# Fitting a minibinder around a thioredoxin's tyrosine

A tyrosine sat on a loop of the target, a thioredoxin family protein from unclassified Bacillota, with side chains from two helices of a 94-residue minibinder gathered around it. Nearby lay the Cys-Pro-Tyr-Cys motif, which formed another part of the site.

Target sequence: MKELKLFYLPFCPYCNKAKDYLDELMKDDRYSSISIRWIHEGKEKELADAHDYYLVPTFYDGDKKLHEGAVNKSQVRNILDSLIKI

Starting binder: GPPSFAEELRDGNALLYSNRRLFERMAEGGDPEELRAAARRVFAQFVEEGLAENASEEEFVAKLLEPPFRDLSEEELDRRAMEKMAELLDLVER

Backbone model:
Amino acid sequence: MKELKLFYLPFCPYCNKAKDYLDELMKDDRYSSISIRWIHEGKEKELADAHDYYLVPTFYDGDKKLHEGAVNKSQVRNILDSLIKI
Amino acid sequence: GPPSFAEELRDGNALLYSNRRLFERMAEGGDPEELRAAARRVFAQFVEEGLAENASEEEFVAKLLEPPFRDLSEEELDRRAMEKMAELLDLVER
Repeated sequence: MKELKLFYLPFCPYCNKAKDYLDELMKDDRYSSISIRWIHEGKEKELADAHDYYLVPTFYDGDKKLHEGAVNKSQVRNILDSLIKI
Repeated sequence: GPPSFAEELRDGNALLYSNRRLFERMAEGGDPEELRAAARRVFAQFVEEGLAENASEEEFVAKLLEPPFRDLSEEELDRRAMEKMAELLDLVER
């Protein structure tokens, strides 16, 4: 199971777009091994402070930042593809 | 019904929440090069959404990074950040 960490805030419109894209893309069985961990940067401030980012949404694979800021659907797909490639 | 994506972007609260950590880092006296890089990313987002087609990146970045004064409470920081986002929206719409 591969974990994708995603830092967000509820009123962030780019975060809402990212969620919509993920809801749609994750219907594809090839991503079934991916688990998404949504991290509210205000409620988990200590965890968020341990990561070096400025904008939400921000995507991490472990300690590796994959993307920061606004995303389109193609970018989200590329992020998911990167997690399932060997 | 729910607001359109364009309406959400023109809402100052929505824009603040997308950039809140940047404002926190500005108030803490973060690395100037990292702050400039983040500010350019914010400008690029405005351009991609059609909000800033004719705006100068240099002017936008300079206006964004004019920092709040030190010793602000978190409440004062949010208020100053909201004012900053409103100023940036005015800048890009002129």

That tyrosine was the target's Tyr54, and the motif ran from Cys12 to Cys15. All structures and outcomes here came from computation, with nothing measured by experiment. In each round, a script made changes to the reference, meaning the best binder so far.

## The Tyr14 patch and the Tyr54 loop

Round 1 tried F5Y/E49A. The binder's Phe5 had rested against target Pro13, Tyr14 and Lys17, while its Glu49 only grazed Tyr14. The pair was predicted to be unfavorable for binding. No reliable pose emerged, so the added hydroxyl and the lost carboxylate both remained possible causes.

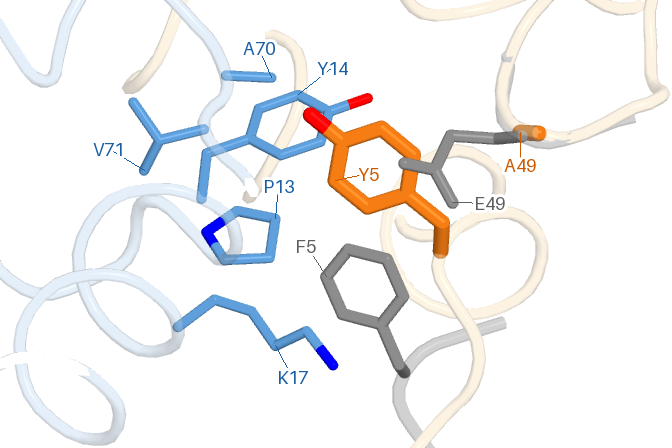
F5Y/E49A laid onto the earlier pose near target Pro13, Tyr14 and Lys17, with old side chains gray, new ones orange and target residues blue. Only one of the repeated predictions is pictured each time, with dashes for its possible hydrogen bonds; the text goes by what most predictions agree on, which may be fewer bonds.

Round 2 made L22S/R41K. Binder Leu22 had shared a backbone hydrogen bond with target Tyr54 and lain against it and Leu55; binder Arg41 touched Leu55 and formed a salt bridge with target Glu68. Predicted binding after these changes was weaker. The pose was uncertain, but both replacements were shorter and may have covered Leu55 less well.

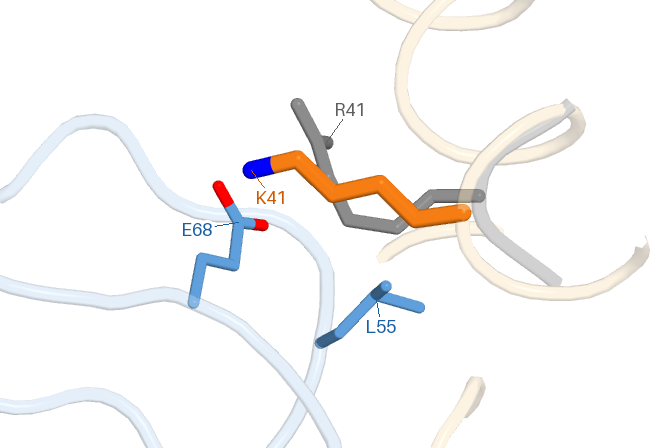
R41K beside target Leu55 and Glu68.

Round 3 brought L9N/R25E. Binder Leu9 had contacted target Tyr14, and binder Arg25 had paired with target Asp52 while leaning on Tyr54. With these on the binder, computed binding was far down against the reference. There was no dependable structure, though an acid facing Asp52 and a polar group replacing a hydrophobic contact were both plausible costs.

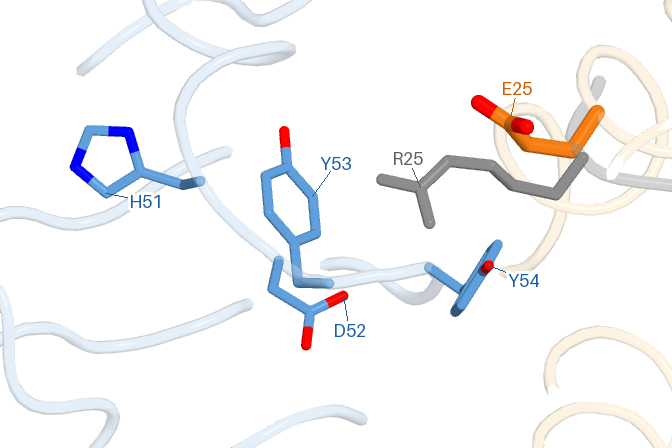
R25E with target His51, Asp52, Tyr53 and Tyr54.

Round 4 tested E34F/Q45R. Binder Glu34 had hydrogen-bonded to target Tyr54, close to the like-charged Asp52. Binder Gln45 had touched target Tyr14 and Ala70, bonding to the latter's backbone. The changes left a much weaker predicted binder, which could not be placed with confidence. Either larger side chain might have crowded the interface.

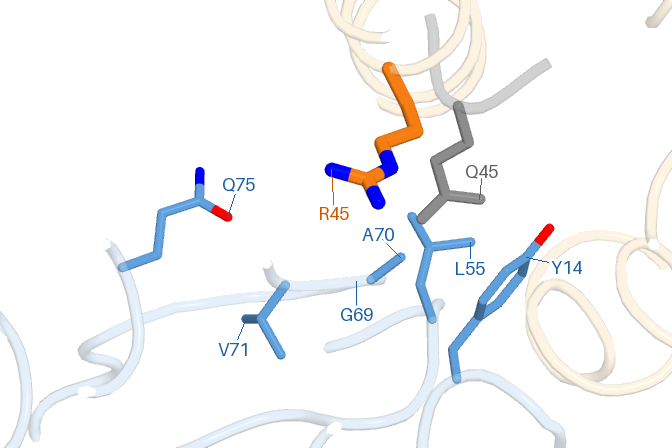
Q45R among target Tyr14, Leu55, Gly69 and Ala70.

Round 5 evaluated E49Q alone, at the binder glutamate that skimmed target Tyr14. The result was modelled as a looser binder than the reference. No clear pose accompanied it. Since glutamine is about the same size, the negative charge may have mattered, but so faint a contact did not explain why.

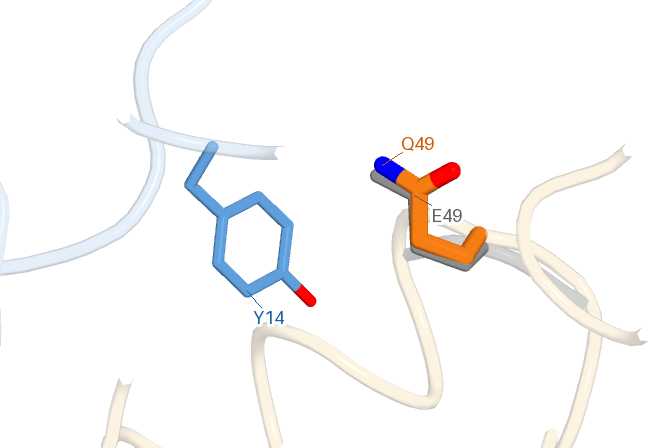
E49Q next to target Tyr14.

Round 6 combined A14I/E34F, where binder Ala14 had sat against target Pro13 and binder Glu34 against target Tyr54. Swapped into the reference, the pair severely impaired predicted binding. The pose was unresolved. Phe34 had now appeared in two large losses, suggesting a poor fit for its ring, although it had company both times. The starting design remained the reference.

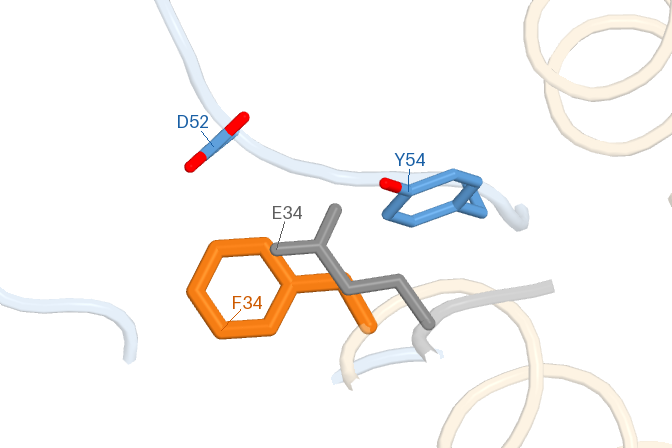
E34F beside target Asp52 and Tyr54.

## The binder's second helix and its neighbors

Round 7 introduced S18Q/E24R. Binder Ser18 had made a backbone-to-backbone hydrogen bond with target Val56, and binder Glu24 a salt bridge with target Lys45. The pair was predicted to be favorable for binding, and this design became the reference.

Gln18 kept the backbone bond, reached across target Cys12, Pro13 and Tyr14, and hydrogen-bonded to the Tyr14 backbone. Arg24 paired with target Asp49. Elsewhere, binder Glu49 gained a hydrogen bond to Tyr14, and binder Arg21 was no longer close to the like-charged Lys45. Fuller coverage of the cysteine motif and the rearranged charges could both have contributed.

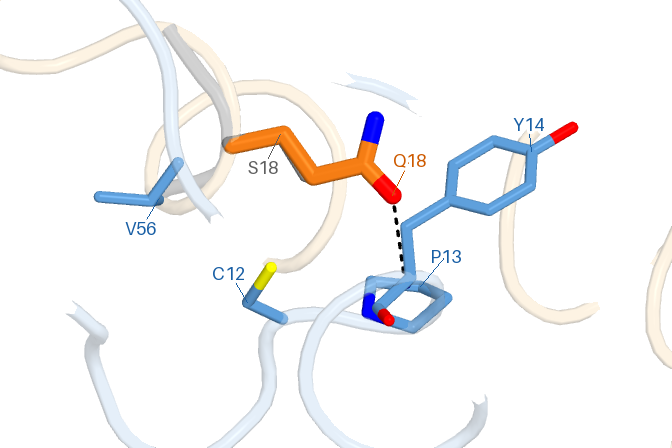
S18Q with target Cys12, Pro13, Tyr14 and Val56.

Round 8 made F5E/E49I. Binder Phe5 had covered target Pro13, Tyr14 and Lys17, and binder Glu49 now touched and hydrogen-bonded to Tyr14. Binding afterward was computed to be much weaker. No trustworthy pose was available, but an acid would probably cover that patch poorly, and an isoleucine side chain cannot form the hydrogen bond.

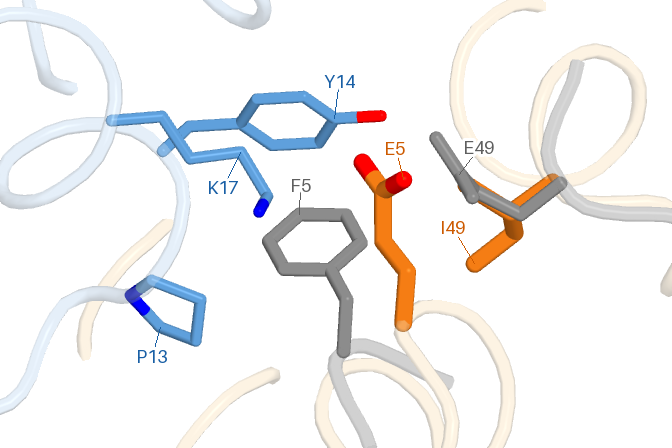
F5E/E49I around target Pro13, Tyr14 and Lys17.

Round 9 tried L22A/R41K. Both original binder residues had touched target Leu55, with Leu22 also meeting target Tyr54 and its backbone. These changes sent predicted binding far below the reference and left the pose in doubt. As in round 2, thinner packing around Leu55 was a reasonable guess, with the two positions' effects still entangled.

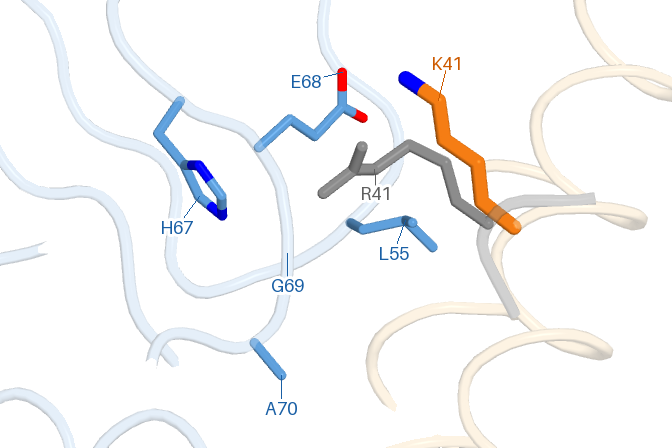
R41K near target Leu55, His67 and Glu68.

Round 10 tested R25N/A38S. Binder Arg25 and Ala38 had both lain against target Tyr54, and the arginine also engaged target Asp52 and the His51 backbone. The pair left a binder expected to be much weaker. Its placement was unclear; asparagine may have lacked the reach, or serine may have been too polar beside the ring.

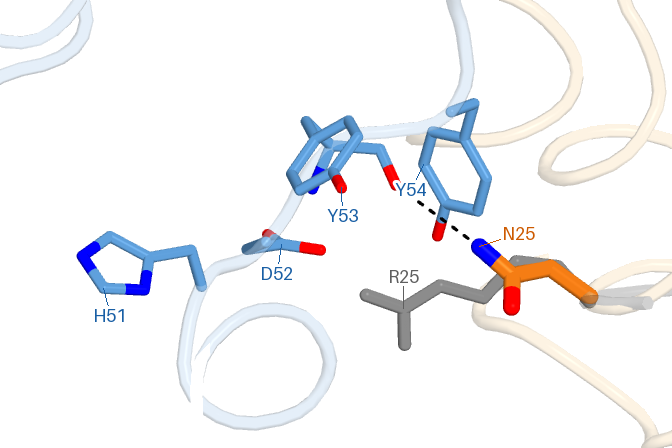
R25N alongside the target loop from His51 to Tyr54.

Round 11 evaluated L9M/V42A, where binder Leu9 had touched target Pro13 and binder Val42 had touched target Leu55. The resulting design was predicted to bind far more loosely than the reference. It yielded no convincing pose. Both positions stayed nonpolar, so size or shape presumably mattered at one or both.

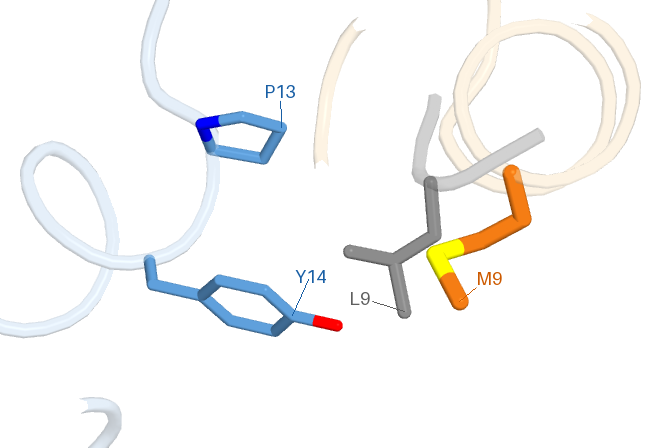
L9M next to target Pro13 and Tyr14.

Round 12 brought N19D/E74Y. Binder Asn19 had just brushed target Leu55, and binder Glu74 had formed a salt bridge with target Lys45. Placed in the reference, the changes sharply impaired modelled binding. Without a reliable structure, the likely suspects were a new charge beside a hydrophobic residue and the loss of that salt bridge.

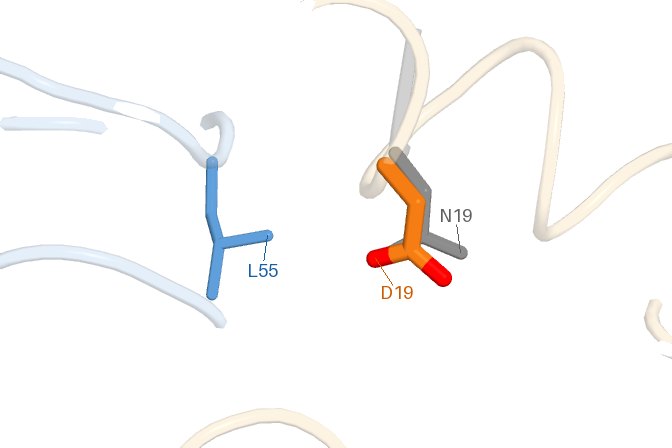
N19D beside target Leu55.

## Around Asp52 and the cysteine motif

Round 13 made E34N/A86Q. Binder Glu34 had touched and hydrogen-bonded to target Tyr54 while sitting near the acidic Asp52; binder Ala86 had no lasting target contact. The pair was computed to be favorable for binding and was carried forward.

Asn34 still lay against Tyr54, without the hydrogen bond in this model, and Gln86 found no regular partner. The salt bridge from binder Arg25 to Asp52 disappeared, as did binder Glu49's packing against target Tyr14. Relief of repulsion between the acids was a plausible explanation, though E34N was not tested alone.

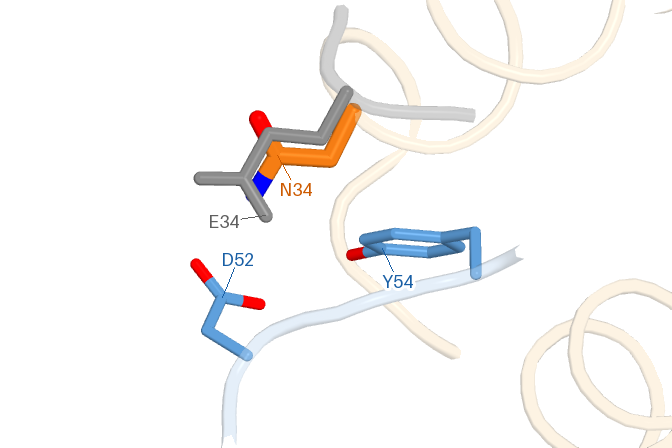
E34N with target Asp52 and Tyr54.

Round 14 tried Q18V, replacing the binder glutamine that lay against target Cys12 and Tyr14. Predicted binding after the change was much weaker. Val18 touched target Pro13 and Tyr14 but no longer Cys12. A short, branched, nonpolar side chain probably could not supply glutamine's reach or its capacity for hydrogen bonding.

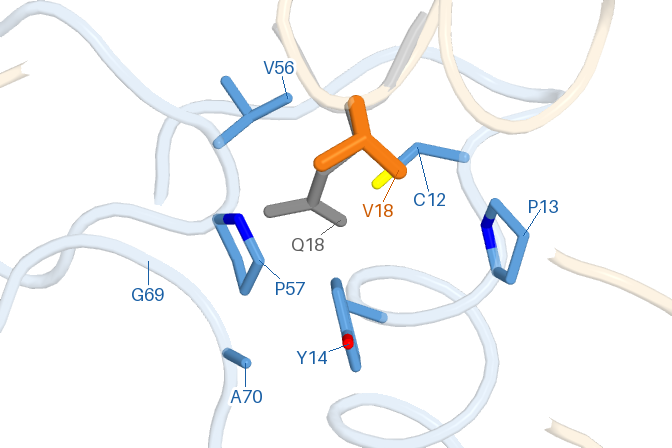
Q18V among target Cys12, Pro13, Tyr14 and Val56.

Round 15 tested E8Q, at a binder glutamate resting on target Pro13. With this on the binder, predicted binding was up, and the variant became the reference. Gln8 only grazed Pro13, so the contacts did not account for the gain. Removing a charge beside a nonpolar ring may have helped.

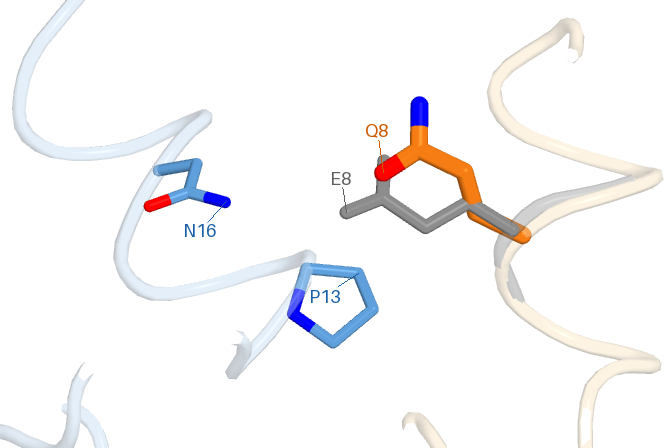
E8Q near target Pro13 and Asn16.

## The periphery and the center of the site

Round 16 made D78E, at a fifth-helix binder residue with no persistent target contact. It left a weaker binder in the prediction. Glu78 had no steady partner either, while binder Gln18 gained contact with target Cys12 and lost its bond to the target's Val56 backbone. Any effect was presumably indirect.

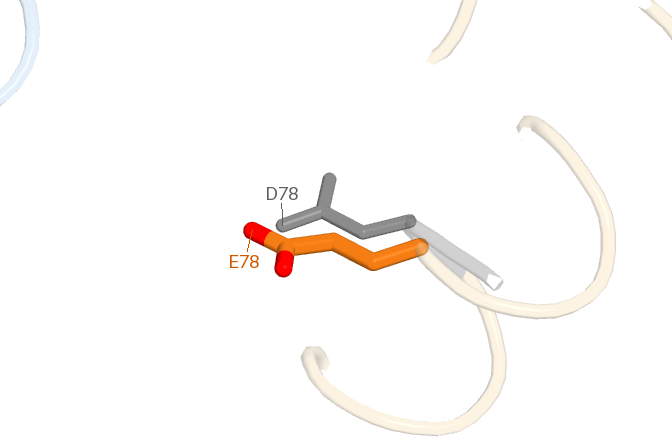
D78E on the binder, with no target residue close enough to be drawn.

Round 17 evaluated Q18S/L35D. Binder Gln18 had touched target Tyr14 and bonded to the backbones of Tyr14 and Val56, and binder Leu35 had leaned on target Tyr54. The result was modelled as a looser binder than the reference.

Ser18 kept only the packing against Tyr14, while Asp35 hydrogen-bonded to Tyr54. Among other shifts, binder Arg21 gained bonds to the target backbone, and binder Arg25 and Glu49 lost hydrogen bonds. The new contacts apparently did not make up for losing glutamine's reach, leucine's nonpolar surface, or both.

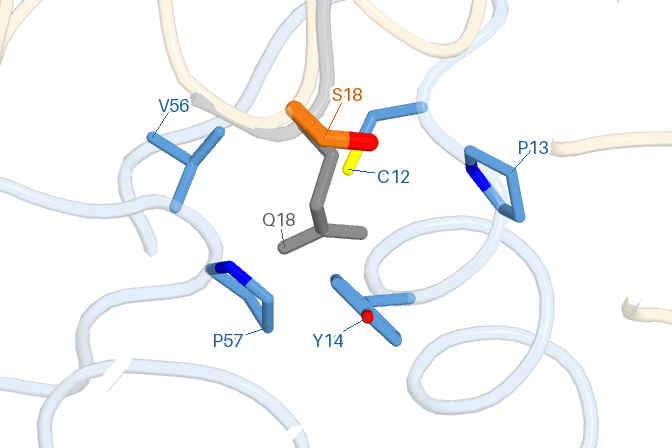
Q18S with target Cys12, Pro13, Tyr14 and Val56.

Round 18 introduced N13E/G30A. Neither binder Asn13 nor the binder's loop residue Gly30 had consistently touched the target. Swapped into the reference, the pair boosted predicted binding and was kept. Ala30 now met target Tyr54, whereas Glu13 had no stable contact. The added methyl group may have extended the enclosure around the tyrosine or stiffened the loop, although Glu13 could also have contributed. Binder Gln18 shifted as it had in round 16, so that shift alone explained neither outcome.

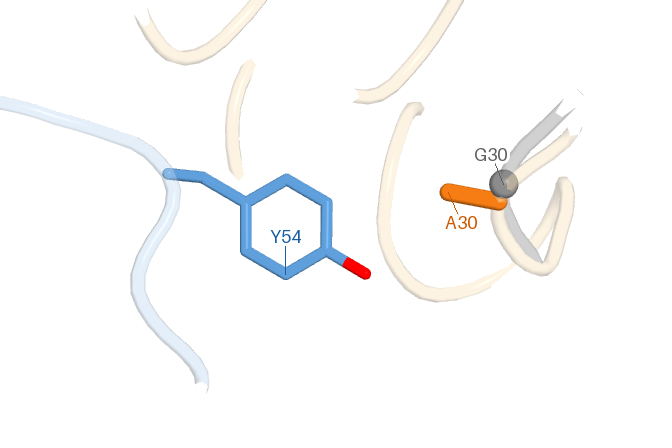
G30A beside target Tyr54.

Round 19 tried Y17I/Q18N. Binder Tyr17 had rested on target Phe11, and binder Gln18 had spanned target Cys12, Pro13 and Tyr14, bonding to the Tyr14 backbone. The pair was predicted to be strongly unfavorable for binding. Ile17 touched target Leu9, Phe11 and Cys12, but Asn18 made only glancing contacts and lacked the hydrogen bond. An amide one carbon shorter probably fell short, and losing the aromatic ring may have added to the cost.

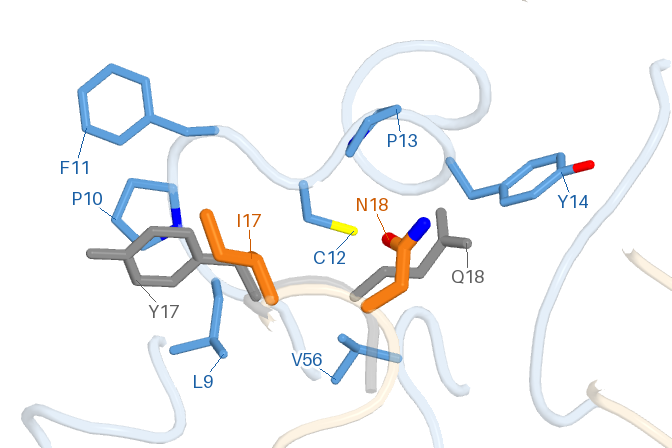
Y17I/Q18N among target Leu9, Phe11, Cys12, Pro13, Tyr14 and Val56.

## The whole interface

The best design came from round 18. It carried E8Q/N13E/S18Q/E24R/G30A/E34N/A86Q, had a confidently modelled interface, and was predicted to bind far better than the start.

Final binder: GPPSFAEQLRDGEALLYQNRRLFRRMAEGADPENLRAAARRVFAQFVEEGLAENASEEEFVAKLLEPPFRDLSEEELDRRAMEKMQELLDLVER

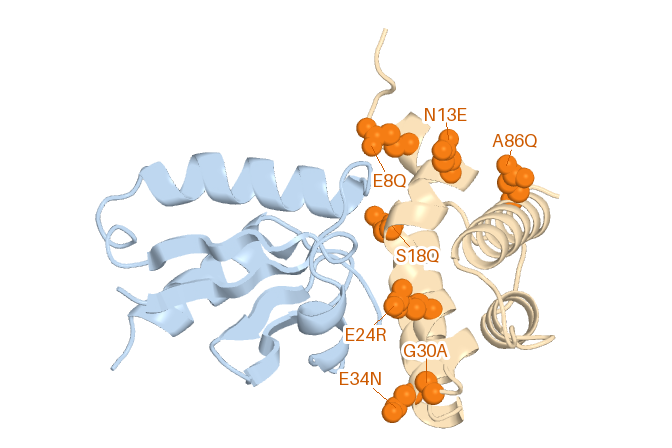
The final complex, with the target pale blue, the binder pale orange and side chains that differ from the start as orange spheres.

At the target's cysteine motif, the predictions favored glutamine at binder position 18, long enough to lie across Cys12, Pro13 and Tyr14 and able to bond to the backbone. Valine did much worse on its own, and designs with serine or asparagine there also trailed, each with another difference. Around it, the favored binder had aromatic Phe5, aliphatic Leu9 and small Ala14. Single changes supported neutral glutamine at position 8 but charged glutamate at position 49.

At target Tyr54 and Leu55, the predictions favored a close, largely nonpolar lining of binder Leu22, Ala30, Leu35, Ala38 and Val42, with neutral Asn34 against the tyrosine. Long binder side chains completed the rim: Arg21 and Arg24 paired with target acids, Arg25 and Arg41 reached the target backbone, and Gln45 lay against target Tyr14 and Ala70.

The predictions disfavored designs that trimmed the cover over target Leu55, put polar or acidic groups in place of hydrophobic contacts, set an acid opposite target Asp52, or added bulk at binder positions 14, 34 and 45. Most of those warnings came from paired changes, so they applied more firmly to the combinations than to any one residue.